# Designing a nanobody against a CAP domain-containing protein

The target is a CAP domain-containing protein from Xanthovirga aplysinae.

Target sequence: MRNLFLLFIFSTSLFLFSCDNNEVFPEENPTDDNVENEGGSDESSINAEILNLVNLHRSSIGKPPLEANEVLFEEAKKHTEYMISIDDINHDGFDERADRIREAVNGSSVAENVAYGYPTAEDVVNGWLNSPGHRKNIEGDYTLSGISALRNKNGVYFYTHIFLKQ

Starting nanobody, numbered sequentially like the target: QVQLVESGGGLVQPGGSLRLSCVDSRSIVSISFANWYRQAPGKERELVAALTTSGRTKYADSVKGRFTISRDNAKNTVYLQMRDLKPEDTAVYYCNLALVDPGSPIPWGQGTQVTVSS

The two are predicted to dock like this:
């Protein structure tokens, strides 16, 4: 993770090479020596990649980047776990989740996108951008982000992306 | 309730070909983003191919150049054309659809067995 990708490989060069062998990073072994990832590096990597792709899109339309926030991430993770547990994507409990987040970070507007079955970060971000309501959330006036992508028992991803204006 | 039905598996010799099909049994869901997974005995289920909404295709390295995913919109069917089959392709193959709108995920079907042996 950190380290292996190696800040260089993630460098903007991916953006510049658009159609080359910008390979996926099946590399194991970053130089992280003390990684305390509960879900494993897979989860951390895809969450970060989703935020990067969302922020690349926001930049292309003149919007400032969203910043990752731990409170939003923990709430997104809880919701993704819930959706996996009932095998359904939904916004159950959104009002309560939004209230907790607004209080914790002194925020205002909150929005949420969910998804199922997209195998990569690029796929889910494109899936949301091709849906007008979900695209509106990605393009909205928000400042903070929390993203959790988790696989169910069959290896299929469920996604929650929470947006907040601070 | 939507149910996916996979078919077209069977026993084949190394180097052979099969075409798998995946159809929504009720033909009520437009197929826009589809995946093929496989699961060999004792292993985790793995993604082998995806067909995106825009029509791009993606493949696991182990099947690139041998497998082709495609879609027939008129039949609401997704295909996996497998060529140059190898013993390590032996698995149950499952299809799956991606969603962004709330509702129950489309369930997995029973899958279709592919066995490659001489």
């Amino acid at each position: 993770m950190r380290n292996l990708f190696l800040l260089f490989i993630f460098s903007t060069s991916l953006f510049l090479f658009s159609c080359d062998n910008n390979e996926v990073f099946p590399e194991e072994n970053p130089t992280d020596d003390n990684v305390e990832n509960e879900g494993g590096s897979d989860e951390s990597s895809i969450n970060a990649e989703i935020l990067n792709l969302v922020n690349l899109h926001r930049s292309s339309i003149g919007k400032p980047p969203l910043e990752a926030n731990e409170v939003l991430f923990e709430e997104a993770k809880k919701h993704t776990e819930y959706m996996i547990s009932i095998d359904d994507i939904n916004h159950d409990g959104f009002d309560e989740r939004a209230d907790r987040i607004r209080e914790a970070v002194n925020g205002s507007s909150v929005a949420e996108n969910v998804a199922y079955g997209y195998p990569t970060a690029e796929d889910v971000v494109n899936g949301w951008l091709n849906s007008p309501g979900h695209r509106k959330n990605i393009e909205g006036d928000y400042t903070l982000s929390g993203i959790s992508a988790l696989r169910n028992k069959n290896g299929v991803y469920f996604y929650t992306h929470i947006f907040l204006k601070q | 309730q939507v149910q996916l039905v996979e078919s077209g598996g069977g026993l084949v010799q190394p180097g052979g070909s099969l075409r798998l099909s995946c159809v929504d049994s009720r033909s009520i869901v437009s197929i826009s983003f589809a995946n093929w997974y496989r699961q060999a005995p004792g292993k985790e289920r793995e993604l082998v191919a995806a067909l995106t909404t825009s029509g791009r295709t993606k493949y696991a390295d182990s099947v690139k150049g041998r497998f082709t995913i495609s879609r027939d919109n008129a039949k609401n069917t997704v295909y996996l054309q497998m060529r140059d089959l190898k013993p390590e392709d032996t698995a149950v193959y499952y299809c799956n659809l991606a969603l962004v709108d709330p509702g129950s995920p489309i369930p997995w079907g029973q899958g279709t067995q592919v066995t490659v042996s001489s």

All structures and outcomes here are computed predictions, not laboratory measurements.

## 1. What do A50N and P105R do?

With A50N and P105R, computed binding is essentially unchanged, so the starting nanobody remains the parent. In CDR2, Asn50 only grazes the target's Pro119, as alanine does. In CDR3, Arg105 turns proline's faint contact with the target's Asp87 and Asp88 into packing, plus a salt bridge and hydrogen bond to Asp87. The pose also shifts, and the new contacts bring no net gain.

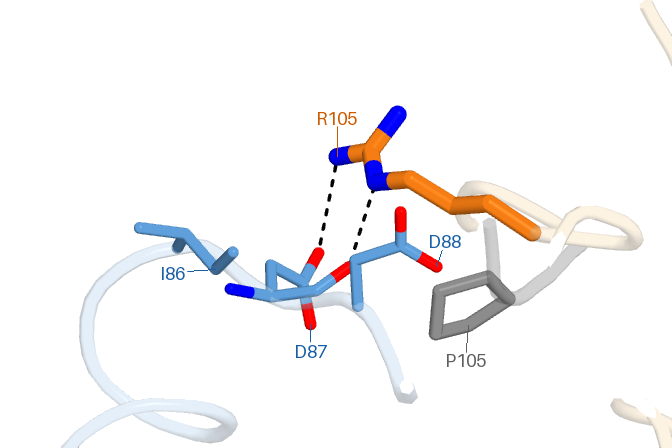
P105R beside target Ile86, Asp87 and Asp88, with the old side chain gray, the new one orange and target residues blue. In every panel, a dashed line is a polar contact in that particular model; the text follows the consensus of the predictions, so the two can differ.

## 2. How does S104R fare?

S104R makes predicted binding stronger, and this mutant becomes the parent. Ser104 in CDR3 brushes the target's Asp88, while arginine reaches Asp87 too, though still only lightly. A positive charge beside this acidic loop may help even without a salt bridge.

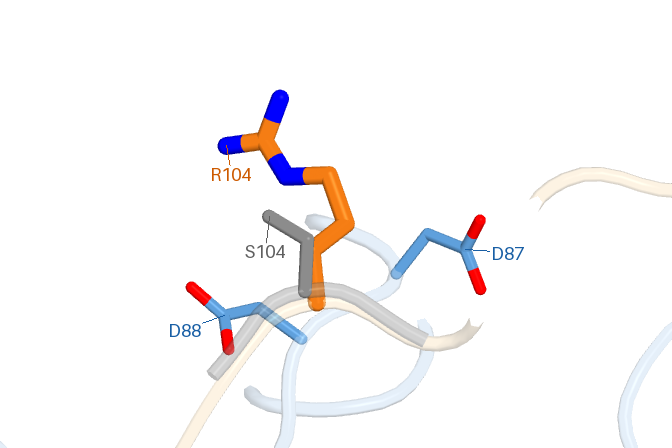
S104R with target Asp87 and Asp88.

## 3. What happens with T57Q, Y59K and D101L?

The modelled interaction gets stronger with T57Q, Y59K and D101L, and all three are carried forward. CDR2 positions 57 and 59 have no steady target contact in the parent. Now Gln57 grazes the target's Asp33, Lys58 packs against it, and the backbone of Lys59 hydrogen-bonds to those of Asp33 and Val35.

In CDR3, Leu101 stays lightly in touch with the target's Ile89 and His134, removing a negative charge from an acidic neighborhood. Arg104 gains hydrogen bonds to the target backbone at Ile86 and Asp87. No single mutation can take the credit.

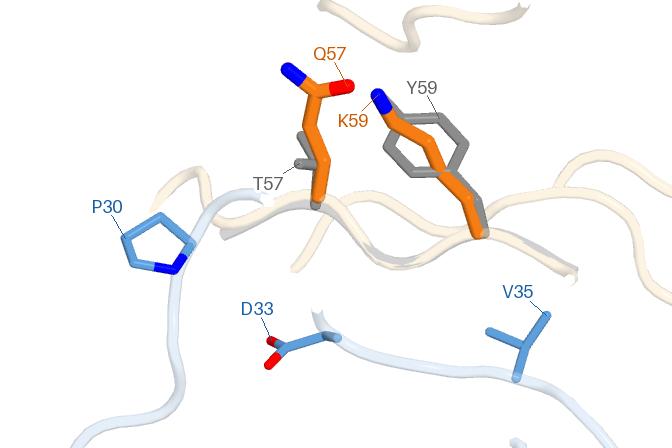
Y59K and T57Q near target Pro30, Asp33 and Val35.

## 4. What is the effect of K58L, K59I and A98G?

K58L, K59I and A98G send computed binding sharply down, with no reliable pose to inspect. In the parent, Lys58 forms a salt bridge with the target's helical Asp123, which leucine cannot do. Ala98 in CDR3 rests against the target's Gly117 and Tyr118, and glycine would remove its methyl group. Either could matter, as could disturbing the backbone bonds at position 59.

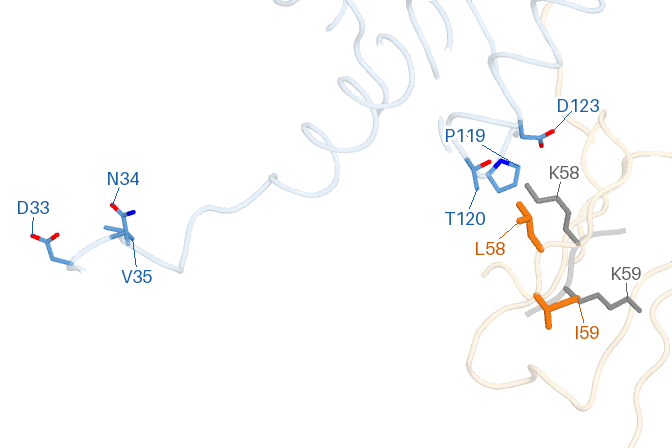
K58L and K59I with target Asp33, Val35 and Asp123.

## 5. How about K58H with K59Y?

Predicted binding is much weaker with K58H and K59Y, and the model cannot place the binder confidently. Tyrosine restores the starting residue at 59, which makes no steady contact there, while histidine is shorter than lysine and mostly uncharged. Together they may undo CDR2's hold on the target's Asp33, Val35 and Asp123.

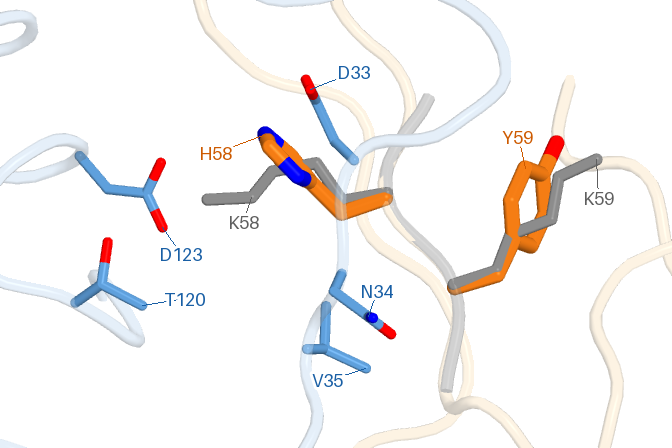
K58H and K59Y laid onto the parent's pose, near target Asp33, Val35 and Asp123.

## 6. Where do N96D, L101Y and R104Y lead?

The predicted effect of N96D, L101Y and R104Y, all in CDR3, is negative. Asp96 keeps asparagine's hydrogen bond to the target's Tyr116, and Tyr101 packs more fully than leucine, against Ile89, Asn90, His91 and Val114. However, Tyr104 loses arginine's hydrogen bonds to Ile86 and Asp87. The binder's Val100 and Gly103 also lose their backbone bonds to His134 and Ile89, although Tyr101 makes its own to His134. The extra packing apparently fails to offset the lost bonds and a more negative charge.

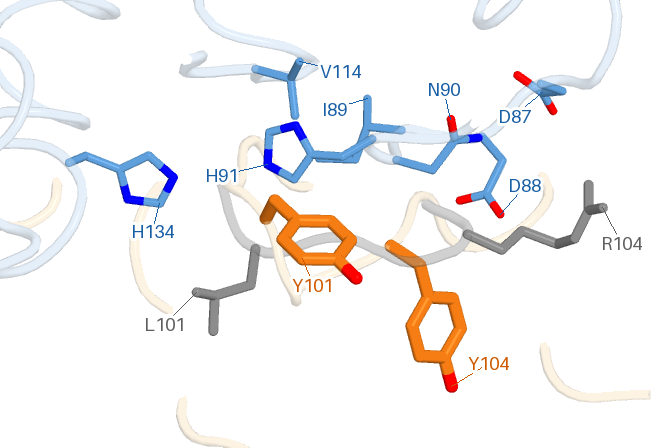
L101Y and R104Y with target Asp88, Ile89, His91 and His134.

## 7. What follows from F33V and K58N?

With F33V and K58N, the modelled interaction gets weaker. The binder's Phe33 in CDR1 covers the target's Tyr118, Pro119 and Asp123, but the smaller valine reaches only Tyr118. Asn58 gives up the Asp123 salt bridge and merely skims Glu28 and Thr120. The pose shifts and Lys59 loses its backbone bonds. A salt bridge gained between the binder's Arg56 and the target's Glu122 does not seem to compensate.

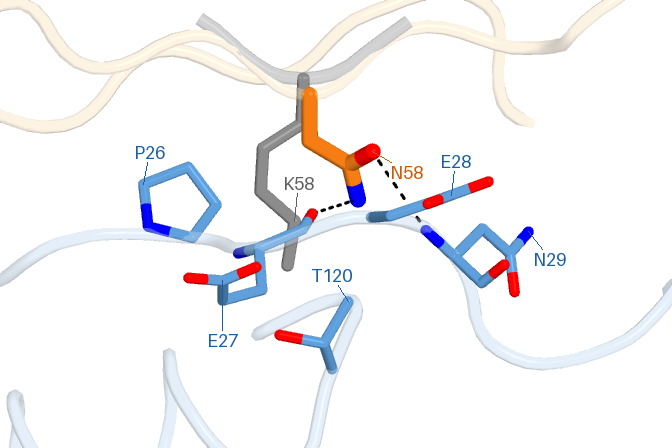
K58N near target Glu27, Glu28 and Thr120.

## 8. What comes of F33Q and L99M?

Computed binding goes down with F33Q and L99M. Gln33 hydrogen-bonds to the target's Asp123 but loses the contact with Pro119. Met99 in CDR3 behaves like leucine, lying against the target's Ile89 and Tyr116 and pairing backbones with Tyr116. The binder's Arg56 and Lys58 gain salt bridges to Glu122, while framework Trp108 leaves Asn154. Losing the aromatic ring is a plausible cause, though it is not isolated here.

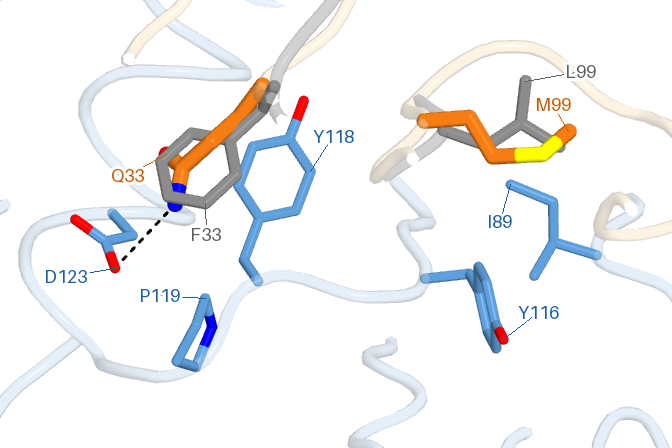
L99M and F33Q with target Ile89, Tyr116, Tyr118 and Asp123.

## 9. How do F33L and R104S perform?

F33L and R104S have a strongly negative predicted effect. Leu33 touches the same three target residues as phenylalanine. Ser104 loses the hydrogen bonds to the target's Ile86 and Asp87, and the binder's Leu99 and Gly103 both let go of Ile89. This fits the earlier gain from Arg104, though Leu33 may share the blame.

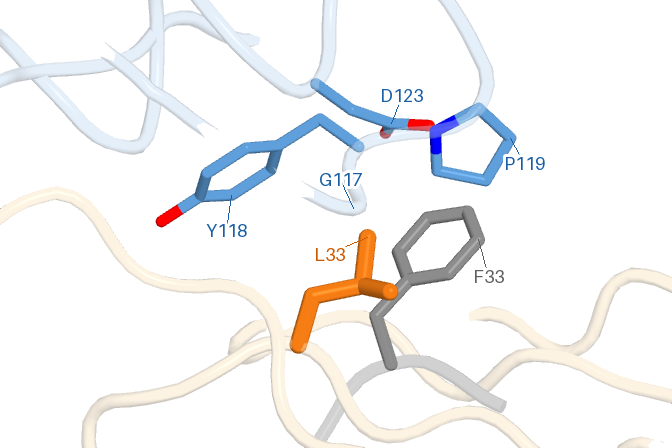
F33L beside target Tyr118, Pro119 and Asp123.

## 10. What about N35G, V100A and P102D?

The modelled interaction gets far weaker with N35G, V100A and P102D, and no dependable pose emerges. In the parent, Asn35 in CDR1 hydrogen-bonds to the backbone of the target's Gly117, Val100 nestles against Tyr118, Trp128 and His134, and Pro102 skims Ile89 to His91. The mutations remove a bonding side chain, shrink a hydrophobic one and swap a rigid residue for an acid. Any of these could be responsible.

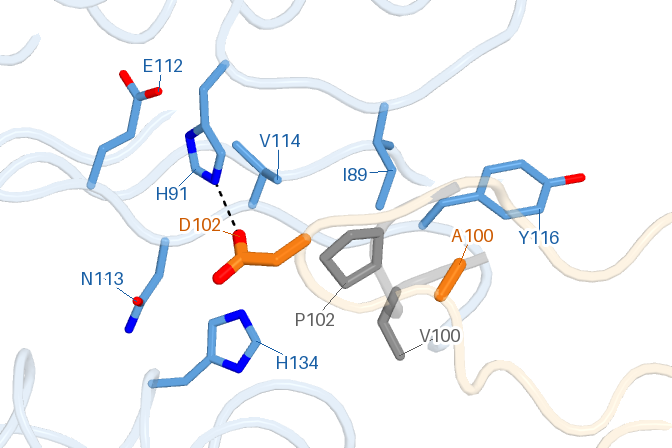
V100A and P102D near target Ile89, His91, Tyr116 and His134.

## 11. What do F33Y and N96R bring?

With F33Y and N96R, computed binding drops steeply and the binder's position becomes uncertain. Tyrosine adds only a hydroxyl to the ring at 33. Arginine is much longer than Asn96, which hydrogen-bonds to Tyr116 on a target strand, so crowding is possible. The two effects cannot be separated.

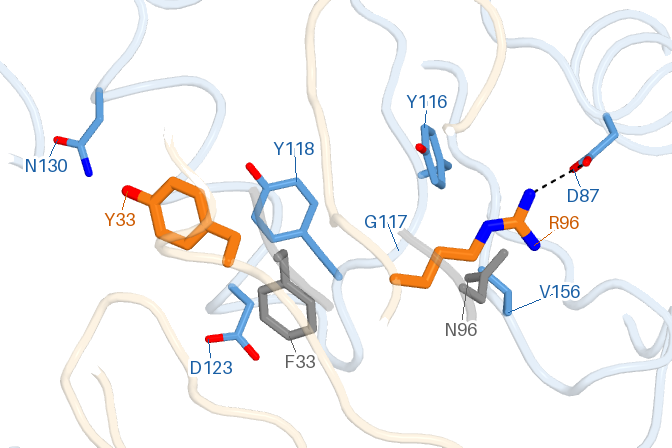
F33Y and N96R with target Tyr116, Tyr118, Asp123 and Val156.

## 12. What does K58H do alone?

K58H by itself gives weaker predicted binding. Histidine replaces the salt bridge to the target's Asp123 with a hydrogen bond and loses lysine's packing against Asp33 and Val35. The binder's Lys59 and Leu47 also detach from that segment. In this parent, lysine's reach and charge appear useful.

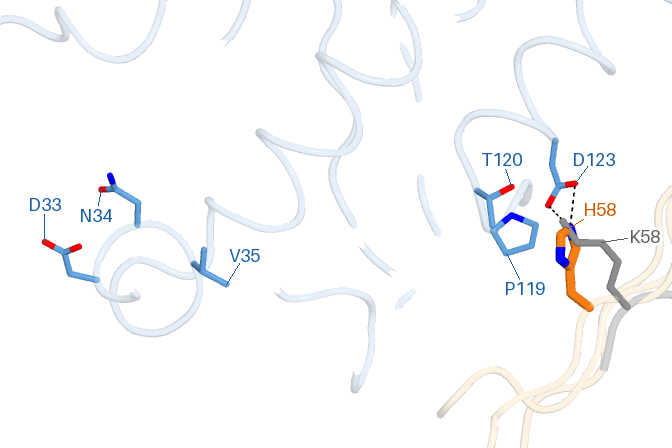
K58H with target Asp33, Val35 and Asp123.

## 13. How do F33Y and L101I turn out?

F33Y and L101I make the modelled interaction much weaker. Tyr33 keeps phenylalanine's contacts and adds a hydrogen bond to the target's Asp123. Ile101 grazes Ile89 and His134 just as leucine does. The only evident loss is the packing of the binder's Lys58 against the target's Asp33, so the contacts do not explain such a large drop.

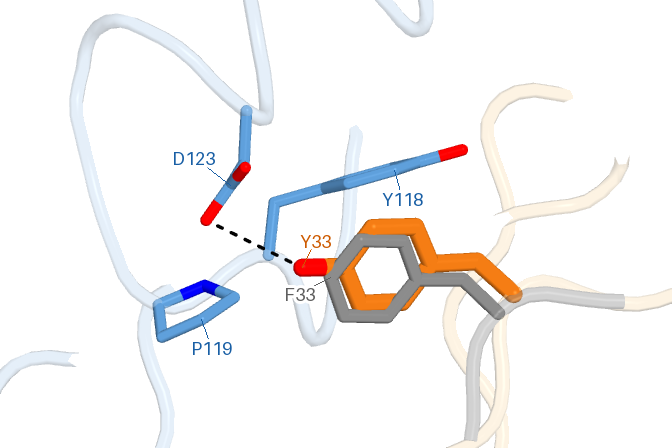
F33Y beside target Tyr118, Pro119 and Asp123.

## 14. What happens with N35K?

N35K makes predicted binding far weaker, leaving no trustworthy pose. As a lone mutation, it points directly to position 35. Asparagine's short amide bonds to the backbone of the target's Gly117, and a long, charged lysine probably cannot fit the same space.

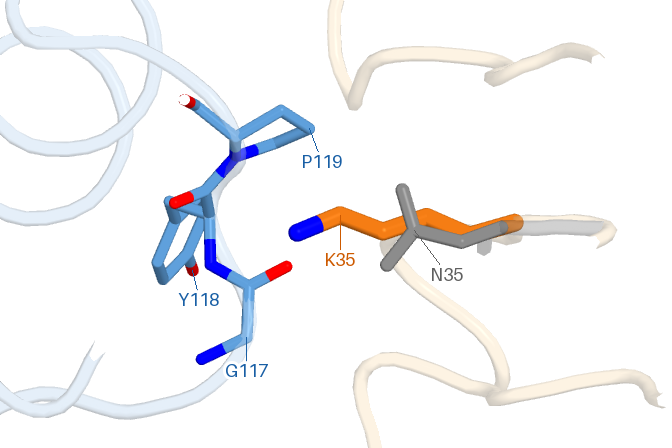
N35K laid onto the parent's pose, by target Gly117, Tyr118 and Pro119.

## 15. How does K58H fare with L99M?

Computed binding goes up with K58H and L99M, and both are kept. His58 hydrogen-bonds to the target's Asp123 and packs against it, while Lys59 again loses its backbone bonds. Met99 retains leucine's contacts with Ile89 and Tyr116. Nearby, the binder's Arg104 trades a bond to Asp87 for one to Asp88, and Pro105 settles against Asp87.

Since K58H alone lowers computed binding, L99M makes the difference in this background. Flexible methionine may let CDR3 seat better, although its own contacts do not show why, and it brings no net gain alongside F33Q.

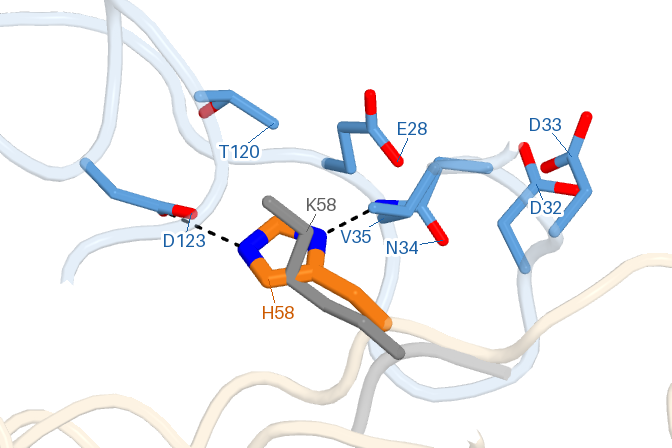
K58H near target Asp33, Val35, Thr120 and Asp123.

## What does this target want from a binder?

The best design carries T57Q, K58H, Y59K, L99M, D101L and S104R. Its modelled interface is confident, and its predicted binding is far stronger than the starting nanobody's.

Final sequence: QVQLVESGGGLVQPGGSLRLSCVDSRSIVSISFANWYRQAPGKERELVAALTTSGRQHKADSVKGRFTISRDNAKNTVYLQMRDLKPEDTAVYYCNLAMVLPGRPIPWGQGTQVTVSS

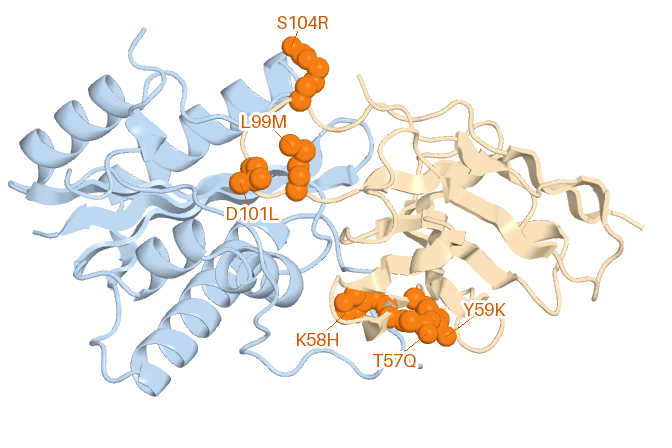
The final complex, with the target pale blue, the binder pale orange and side chains that differ from the start as orange spheres.

The predictions favor a close fit to the target's stretch from Tyr116 to Pro119, using the binder's Phe33, the short amides of Asn35 and Asn96, and a small Ala98. Hydrophobic Met99 and Val100 reach the target's Ile89, Tyr116, Trp128 and His134, supported by backbone bonds from Met99, Val100 and Gly103. Framework residues Tyr37, Arg45, Leu47 and Trp108, never mutated here, cover the target's Asn154, Val156 and Pro119.

At the edges, the predictions favor arginine at 104 beside the target's Asp87 and Asp88, and a partner for Asp123 at 58: lysine, or histidine when Met99 is present. Gln57, Lys59 and Leu101 are supported only as a group.

The clearest things to avoid are lysine at 35 and His58 without Met99. Every mutant that replaces Phe33 or Arg104 also has weaker predicted binding, though each carries other mutations. An added hydrogen bond or salt bridge does not by itself ensure a predicted gain.